User: An exposed phenylalanine on a helix stands out at this site on a DUF3081 family protein from Neptunomonas. How does the starting antibody Fv meet it?

Target, possibly a single domain: MDHKLDIQTALQAFFKITQHGEKIGDDYVLDGIRANSSIDGYTVTLKDNNVEVSIFFHNKYSVETSSRGHFNQFLDTLSLINKKDYE

Starting design, heavy and light variable domains: VH: EVQLVQSGAEVKKPGESLKISCKGSGYTFTDYAIGWVRQMPGKGLEWMGVIIPFFDYIRYSPSFQGQVTISADKSISTAYLQWSSLKASDTAMYYCARGNIFEPLENLFAKLEVWGKGTTVTVSS VL: QSVLTQPPSASGTPGQRVTISCSGSSSNIIGDYFYWYQQLPGTAPKLFIYRNNERPSGVPDRFSGSKSGTSASLAISGLRSEDEADYYCAAYDSSLNAAVFGTGTKVTVL

Model: That is Phe15, and the second and third heavy-chain loops surround it. Binder residues carry H: or L: and target residues have no prefix, with numbering sequential along each chain. All structures and effects here are computed by modelling the complexes, and none is measured.

User: H:Ile52 rests against Phe15. What does H:I52F do?

Model: The change is predicted to be very harmful, and the variant has no reliable placement on the target. With several side chains already around Phe15, there is probably no room for another ring.

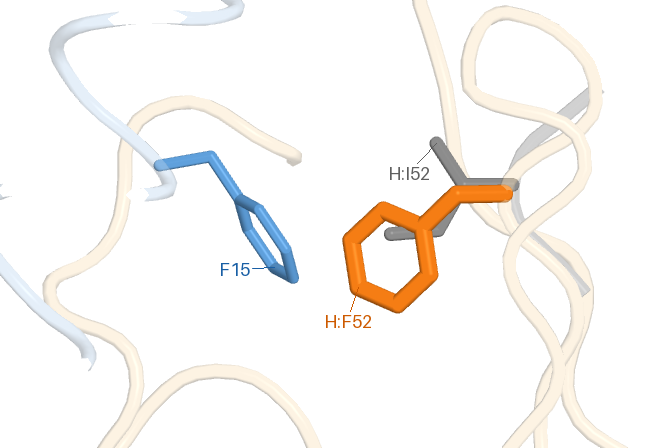
H:I52F beside Phe15, with the old side chain in gray, the new one in orange and the target's residues in blue. In every panel, a dashed line is a polar contact in that particular model; the discussion ignores those that don't recur across predictions.

User: H:Ala110, in the third heavy loop, has no lasting target contact. What about H:A110G?

Model: This variant is predicted to bind more weakly. Glycine makes no steady contact either, so the cause may be indirect, such as a more flexible loop.

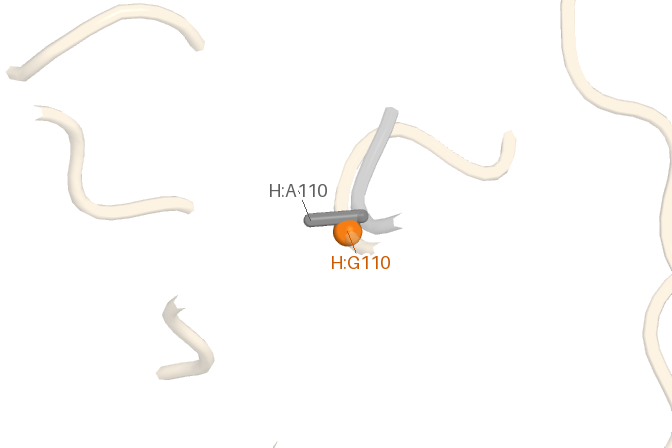
H:A110G, with no target residue near enough to draw.

User: L:Asp32 lies against Lys23 and forms a salt bridge with it. How does L:D32Q fare?

Model: It is predicted to be harmless, but no gain, so the incumbent, the best design so far, stays. Glutamine only grazes Lys23, suggesting that this salt bridge contributes little.

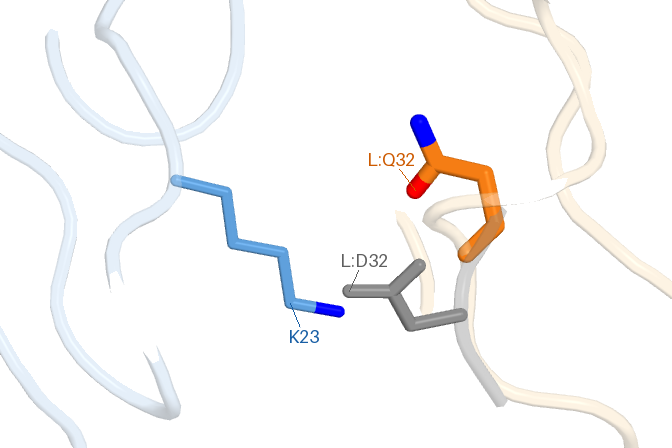
L:D32Q next to Lys23.

User: H:Phe55 covers Leu11 and Gln12 on the helix. What happens with H:F55H?

Model: Binding is predicted to be much weaker, and no dependable pose emerges. Histidine keeps a ring, but a smaller, more polar one that probably suits this patch poorly.

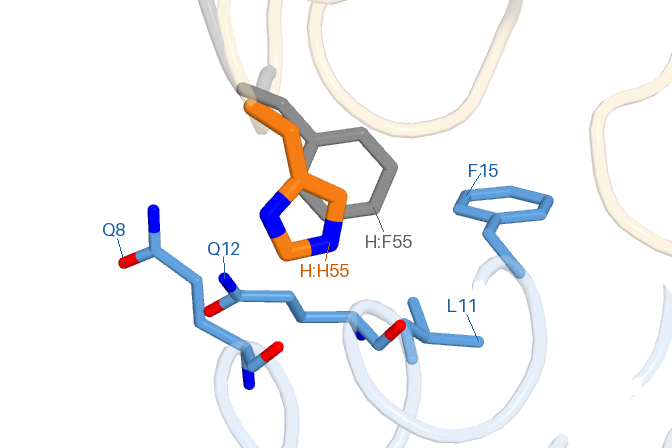
H:F55H with Gln8, Leu11, Gln12 and Phe15.

User: H:Pro104 sits against Thr18, Tyr28 and Ser37. And H:P104L?

Model: That is predicted to be harmful. Leucine keeps Thr18 and Tyr28, reaches Phe14 and Asn36, and makes a backbone hydrogen bond to Ser37. However, H:Phe102 loses its own bond to Ser37 and its contact with Tyr42, while H:Leu105 loses its backbone bond to Thr18. Proline likely holds the loop in a shape that serves its neighbours.

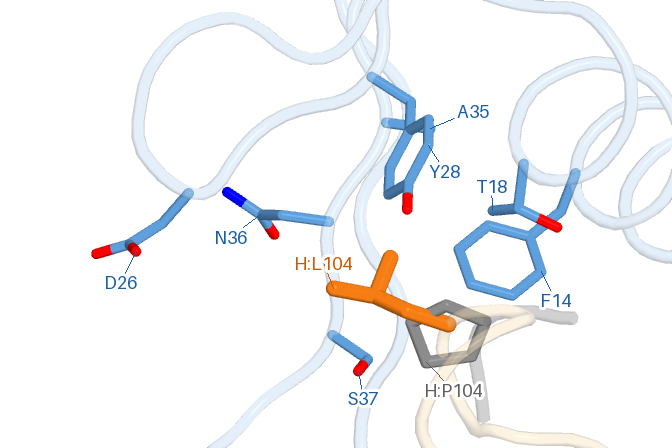
H:P104L among Phe14, Thr18, Tyr28, Asn36 and Ser37.

User: Back at H:Phe55, over Leu11 and Gln12, what does H:F55Q give?

Model: The variant is predicted to bind more weakly. The pose shifts, and glutamine lies against Gln12 and Phe15. H:Tyr57 comes off Phe15, and H:Phe102 loses its bond to Ser37. Both polar replacements cost something, so a large nonpolar side chain seems to help seat the antibody.

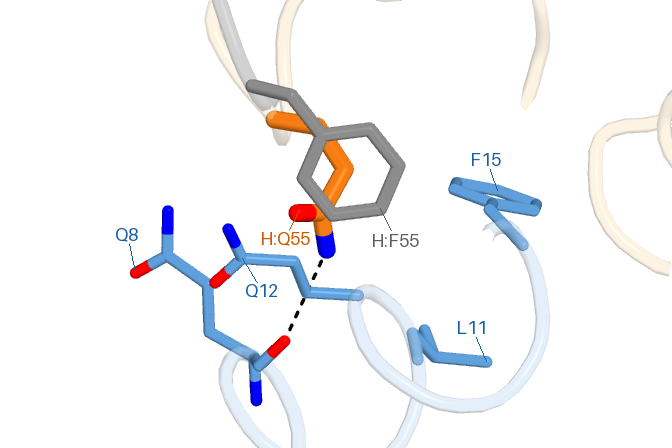
H:F55Q alongside Gln8, Leu11, Gln12 and Phe15.

User: L:Tyr50 is a framework residue that just brushes Ile39. What comes of L:Y50A?

Model: It is predicted to be helpful, and this variant becomes the incumbent. Alanine has no steady target contact, and L:Tyr33 loses a hydrogen bond to Asp26. Yet H:Asp31 now meets Phe57, H:Phe54 reaches Ile7, and H:Phe55 reaches Gln8. Removing the bulky ring may let the heavy chain settle closer.

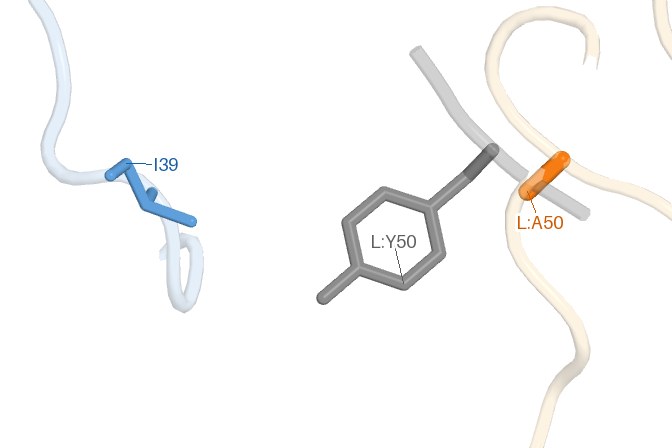
L:Y50A near Ile39.

User: H:Glu103 makes only glancing contact with Phe14, Ser37 and Gly41. How about H:E103D?

Model: Weaker binding is predicted than for the incumbent. Aspartate skims the same residues, and H:Phe102 even adds a contact with Gly41. These contacts do not explain the loss.

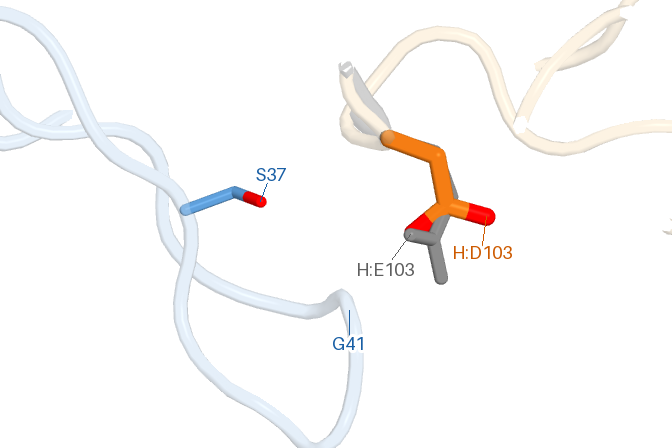
H:E103D beside Ser37 and Gly41.

User: H:Phe102 nestles among Leu11, Tyr42, Thr43, Val44, Ile55, Phe56 and Phe57, with its backbone bonded to Ser37. What is the effect of H:F102R?

Model: It is predicted to be severely harmful, leaving no trustworthy pose. The pocket is largely hydrophobic, so arginine would probably have to bury its charge without a partner.

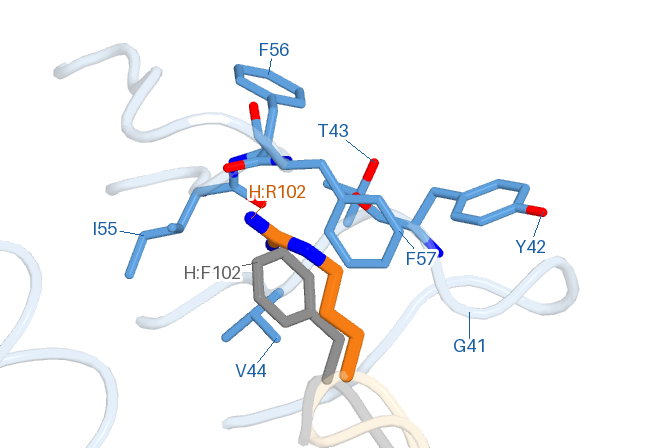
H:F102R laid onto the earlier design's pose, with Gly41, Tyr42, Thr43, Val44, Ile55, Phe56 and Phe57.

User: H:Leu105 touches Phe15, Thr18 and Gln19, and its backbone bonds to Thr18. What does H:L105H do?

Model: This variant is predicted to bind more tightly and takes over as incumbent, carrying L:Y50A with it. Histidine keeps the same contacts, so they leave the gain unexplained. A polar ring may simply suit a spot bordered by both aromatic and polar side chains.

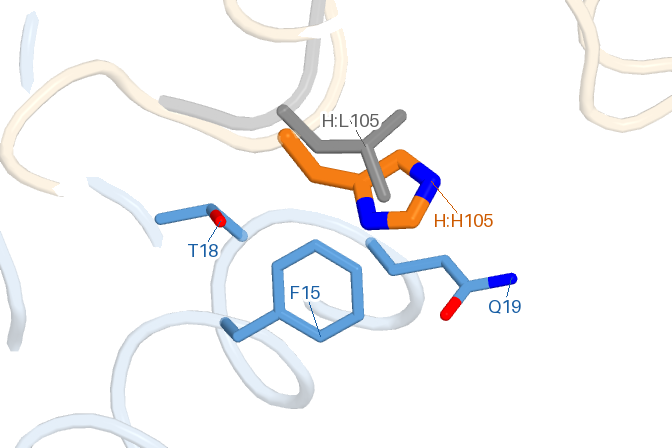
H:L105H against Phe15, Thr18 and Gln19.

User: H:Tyr57 leans on Phe15. How does H:Y57L turn out?

Model: The change is predicted to be strongly harmful. Leucine still touches Phe15, so contact alone is apparently not enough. Tyrosine's broad, flat ring may fit the target's ring better.

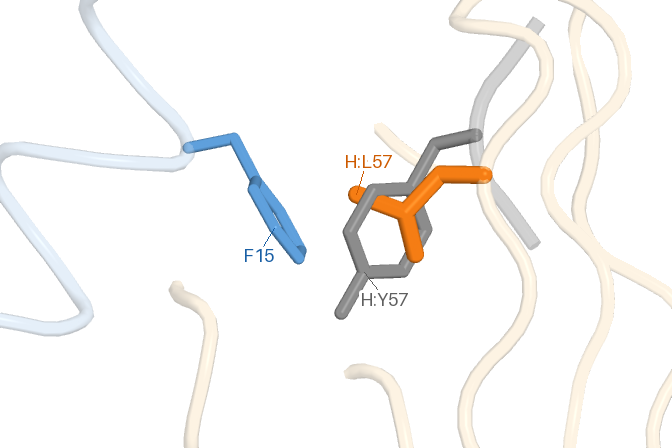
H:Y57L next to Phe15.

User: H:Phe54 lies along Ile7, Gln8 and Leu11. What about H:F54Y?

Model: It is predicted to be harmless, and the incumbent stands. Tyrosine keeps those contacts and adds hydrogen bonds to Asn59 and, through its backbone, to Gln8. These may only repay the cost of taking polar groups out of water.

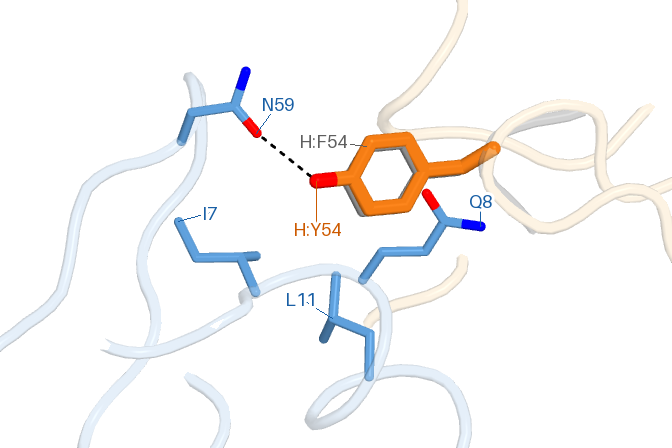
H:F54Y with Ile7, Gln8, Leu11 and Asn59.

User: H:Glu106 forms a salt bridge with Lys23 and a hydrogen bond with Tyr28. What happens with H:E106K?

Model: The variant is predicted to bind far more weakly, and its position on the target is uncertain. A positive charge facing Lys23 would likely be repelled.

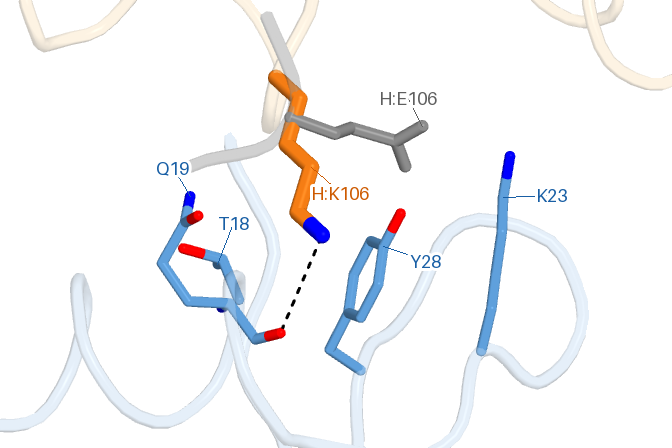
H:E106K near Thr18, Gln19, Lys23 and Tyr28.

User: And H:E106V, at that same glutamate bonded to Lys23 and Tyr28?

Model: This one is predicted to be harmless, though it does not displace the incumbent. Valine rests on Tyr28, while H:His105 gains hydrogen bonds to Gln19 and the backbone of Phe15. The salt bridge therefore looks replaceable, and lysine's problem is probably its charge.

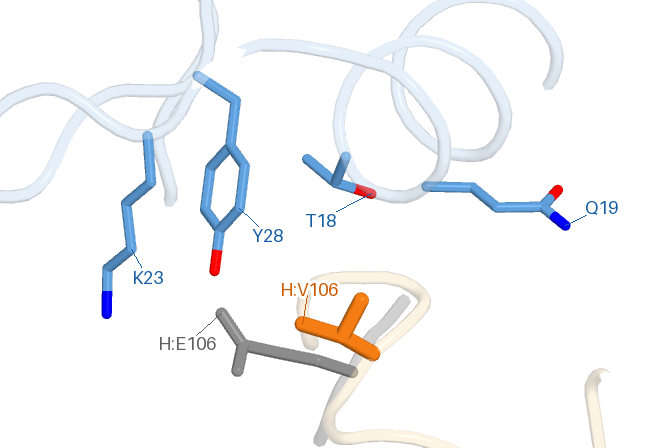
H:E106V near Thr18, Gln19, Lys23 and Tyr28.

User: In the incumbent, H:Glu103 grazes Phe14 and Ser37. What does H:E103Q do?

Model: Much weaker binding is predicted. Glutamine grazes the same residues, but H:Phe102 loses its bond to Ser37 and its contacts with Tyr42 and Thr43. Taken with the aspartate variant, this suggests that glutamate's charge and length both matter, perhaps in supporting the loop.

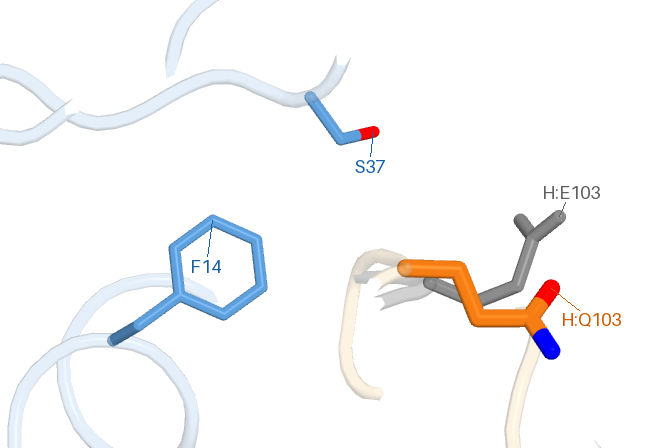
H:E103Q beside Phe14 and Ser37.

User: Returning to H:Phe54, along Ile7, Gln8 and Leu11, how does H:F54L fare?

Model: It is predicted to be helpful, and the variant becomes the incumbent, keeping both earlier changes. Leucine holds Gln8 and Leu11 but no longer reaches Ile7. H:Phe55 comes off Leu11, and H:Asp31 gains a hydrogen bond to the backbone of His58. A smaller hydrophobic side chain may allow a better fit nearby.

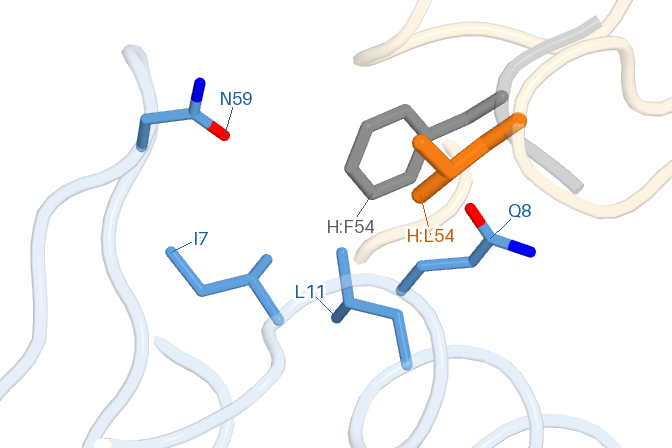
H:F54L with Ile7, Gln8, Leu11 and Asn59.

User: H:Thr28 makes a hydrogen bond with His58. What about H:T28S?

Model: The change is predicted to be harmless, with no advantage, so threonine stays. Serine hardly meets His58, which suggests that this peripheral bond matters little.

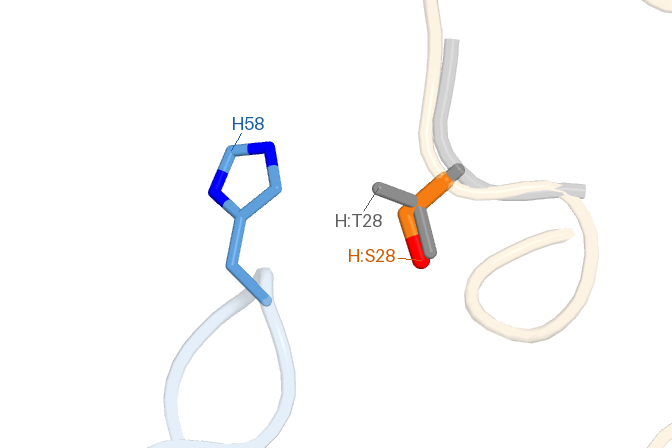
H:T28S next to His58.

User: At H:Tyr57, still against Phe15, what does H:Y57R give?

Model: That variant is predicted to bind much more weakly. Arginine finds no lasting contact. H:Phe55 regains Leu11, but H:Leu54 loses it, H:Asn100 leaves Phe57, and H:Asp31 loses its bond to His58. Neither leucine nor arginine stands in for tyrosine, which points to a need for the aromatic ring.

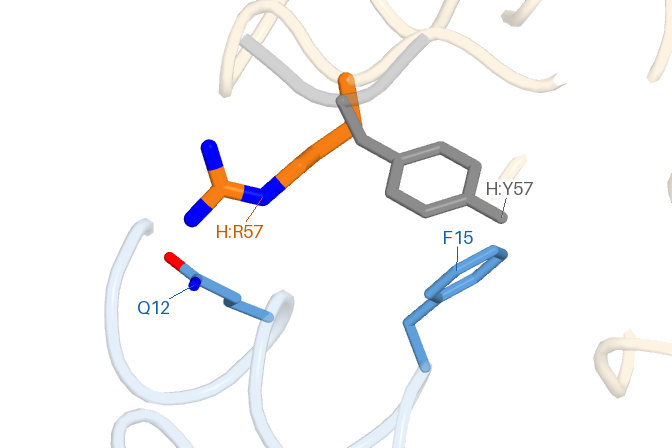
H:Y57R near Gln12 and Phe15.

User: Which design comes out best overall?

Model: The one combining L:Y50A, H:L105H and H:F54L. It is predicted to bind much more tightly than the starting design, and its interface is modelled with confidence.

Its sequence: VH: EVQLVQSGAEVKKPGESLKISCKGSGYTFTDYAIGWVRQMPGKGLEWMGVIIPLFDYIRYSPSFQGQVTISADKSISTAYLQWSSLKASDTAMYYCARGNIFEPHENLFAKLEVWGKGTTVTVSS VL: QSVLTQPPSASGTPGQRVTISCSGSSSNIIGDYFYWYQQLPGTAPKLFIARNNERPSGVPDRFSGSKSGTSASLAISGLRSEDEADYYCAAYDSSLNAAVFGTGTKVTVL

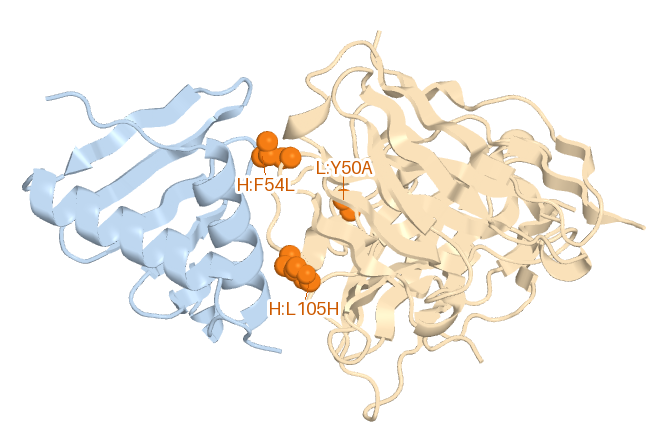
The whole final complex, with the target in pale blue, the binder in pale orange and side chains that differ from the start as orange spheres.

User: What does this target want from a binder?

Model: The predictions favor two hydrophobic anchors. One is H:Phe102, in the pocket lined by Leu11, Val44, Ile55, Phe56 and Phe57. The other is the cluster around Phe15, with compact H:Ile52 and aromatic H:Phe55 and H:Tyr57, joined by H:Leu108 and H:Phe109, which go untested. They also favor keeping H:Glu103, H:Pro104 and H:Ala110, probably for loop shape.

Around that core, they prefer histidine to leucine at H:105, leucine to an aromatic ring at H:54, and alanine to tyrosine at L:50. The polar bonds to Lys23 and the side-chain bond from H:Thr28 look individually dispensable. What they disfavor is extra bulk at H:52, polar replacements at H:55, loss of the ring at H:57, and positive charge in the pocket or facing Lys23.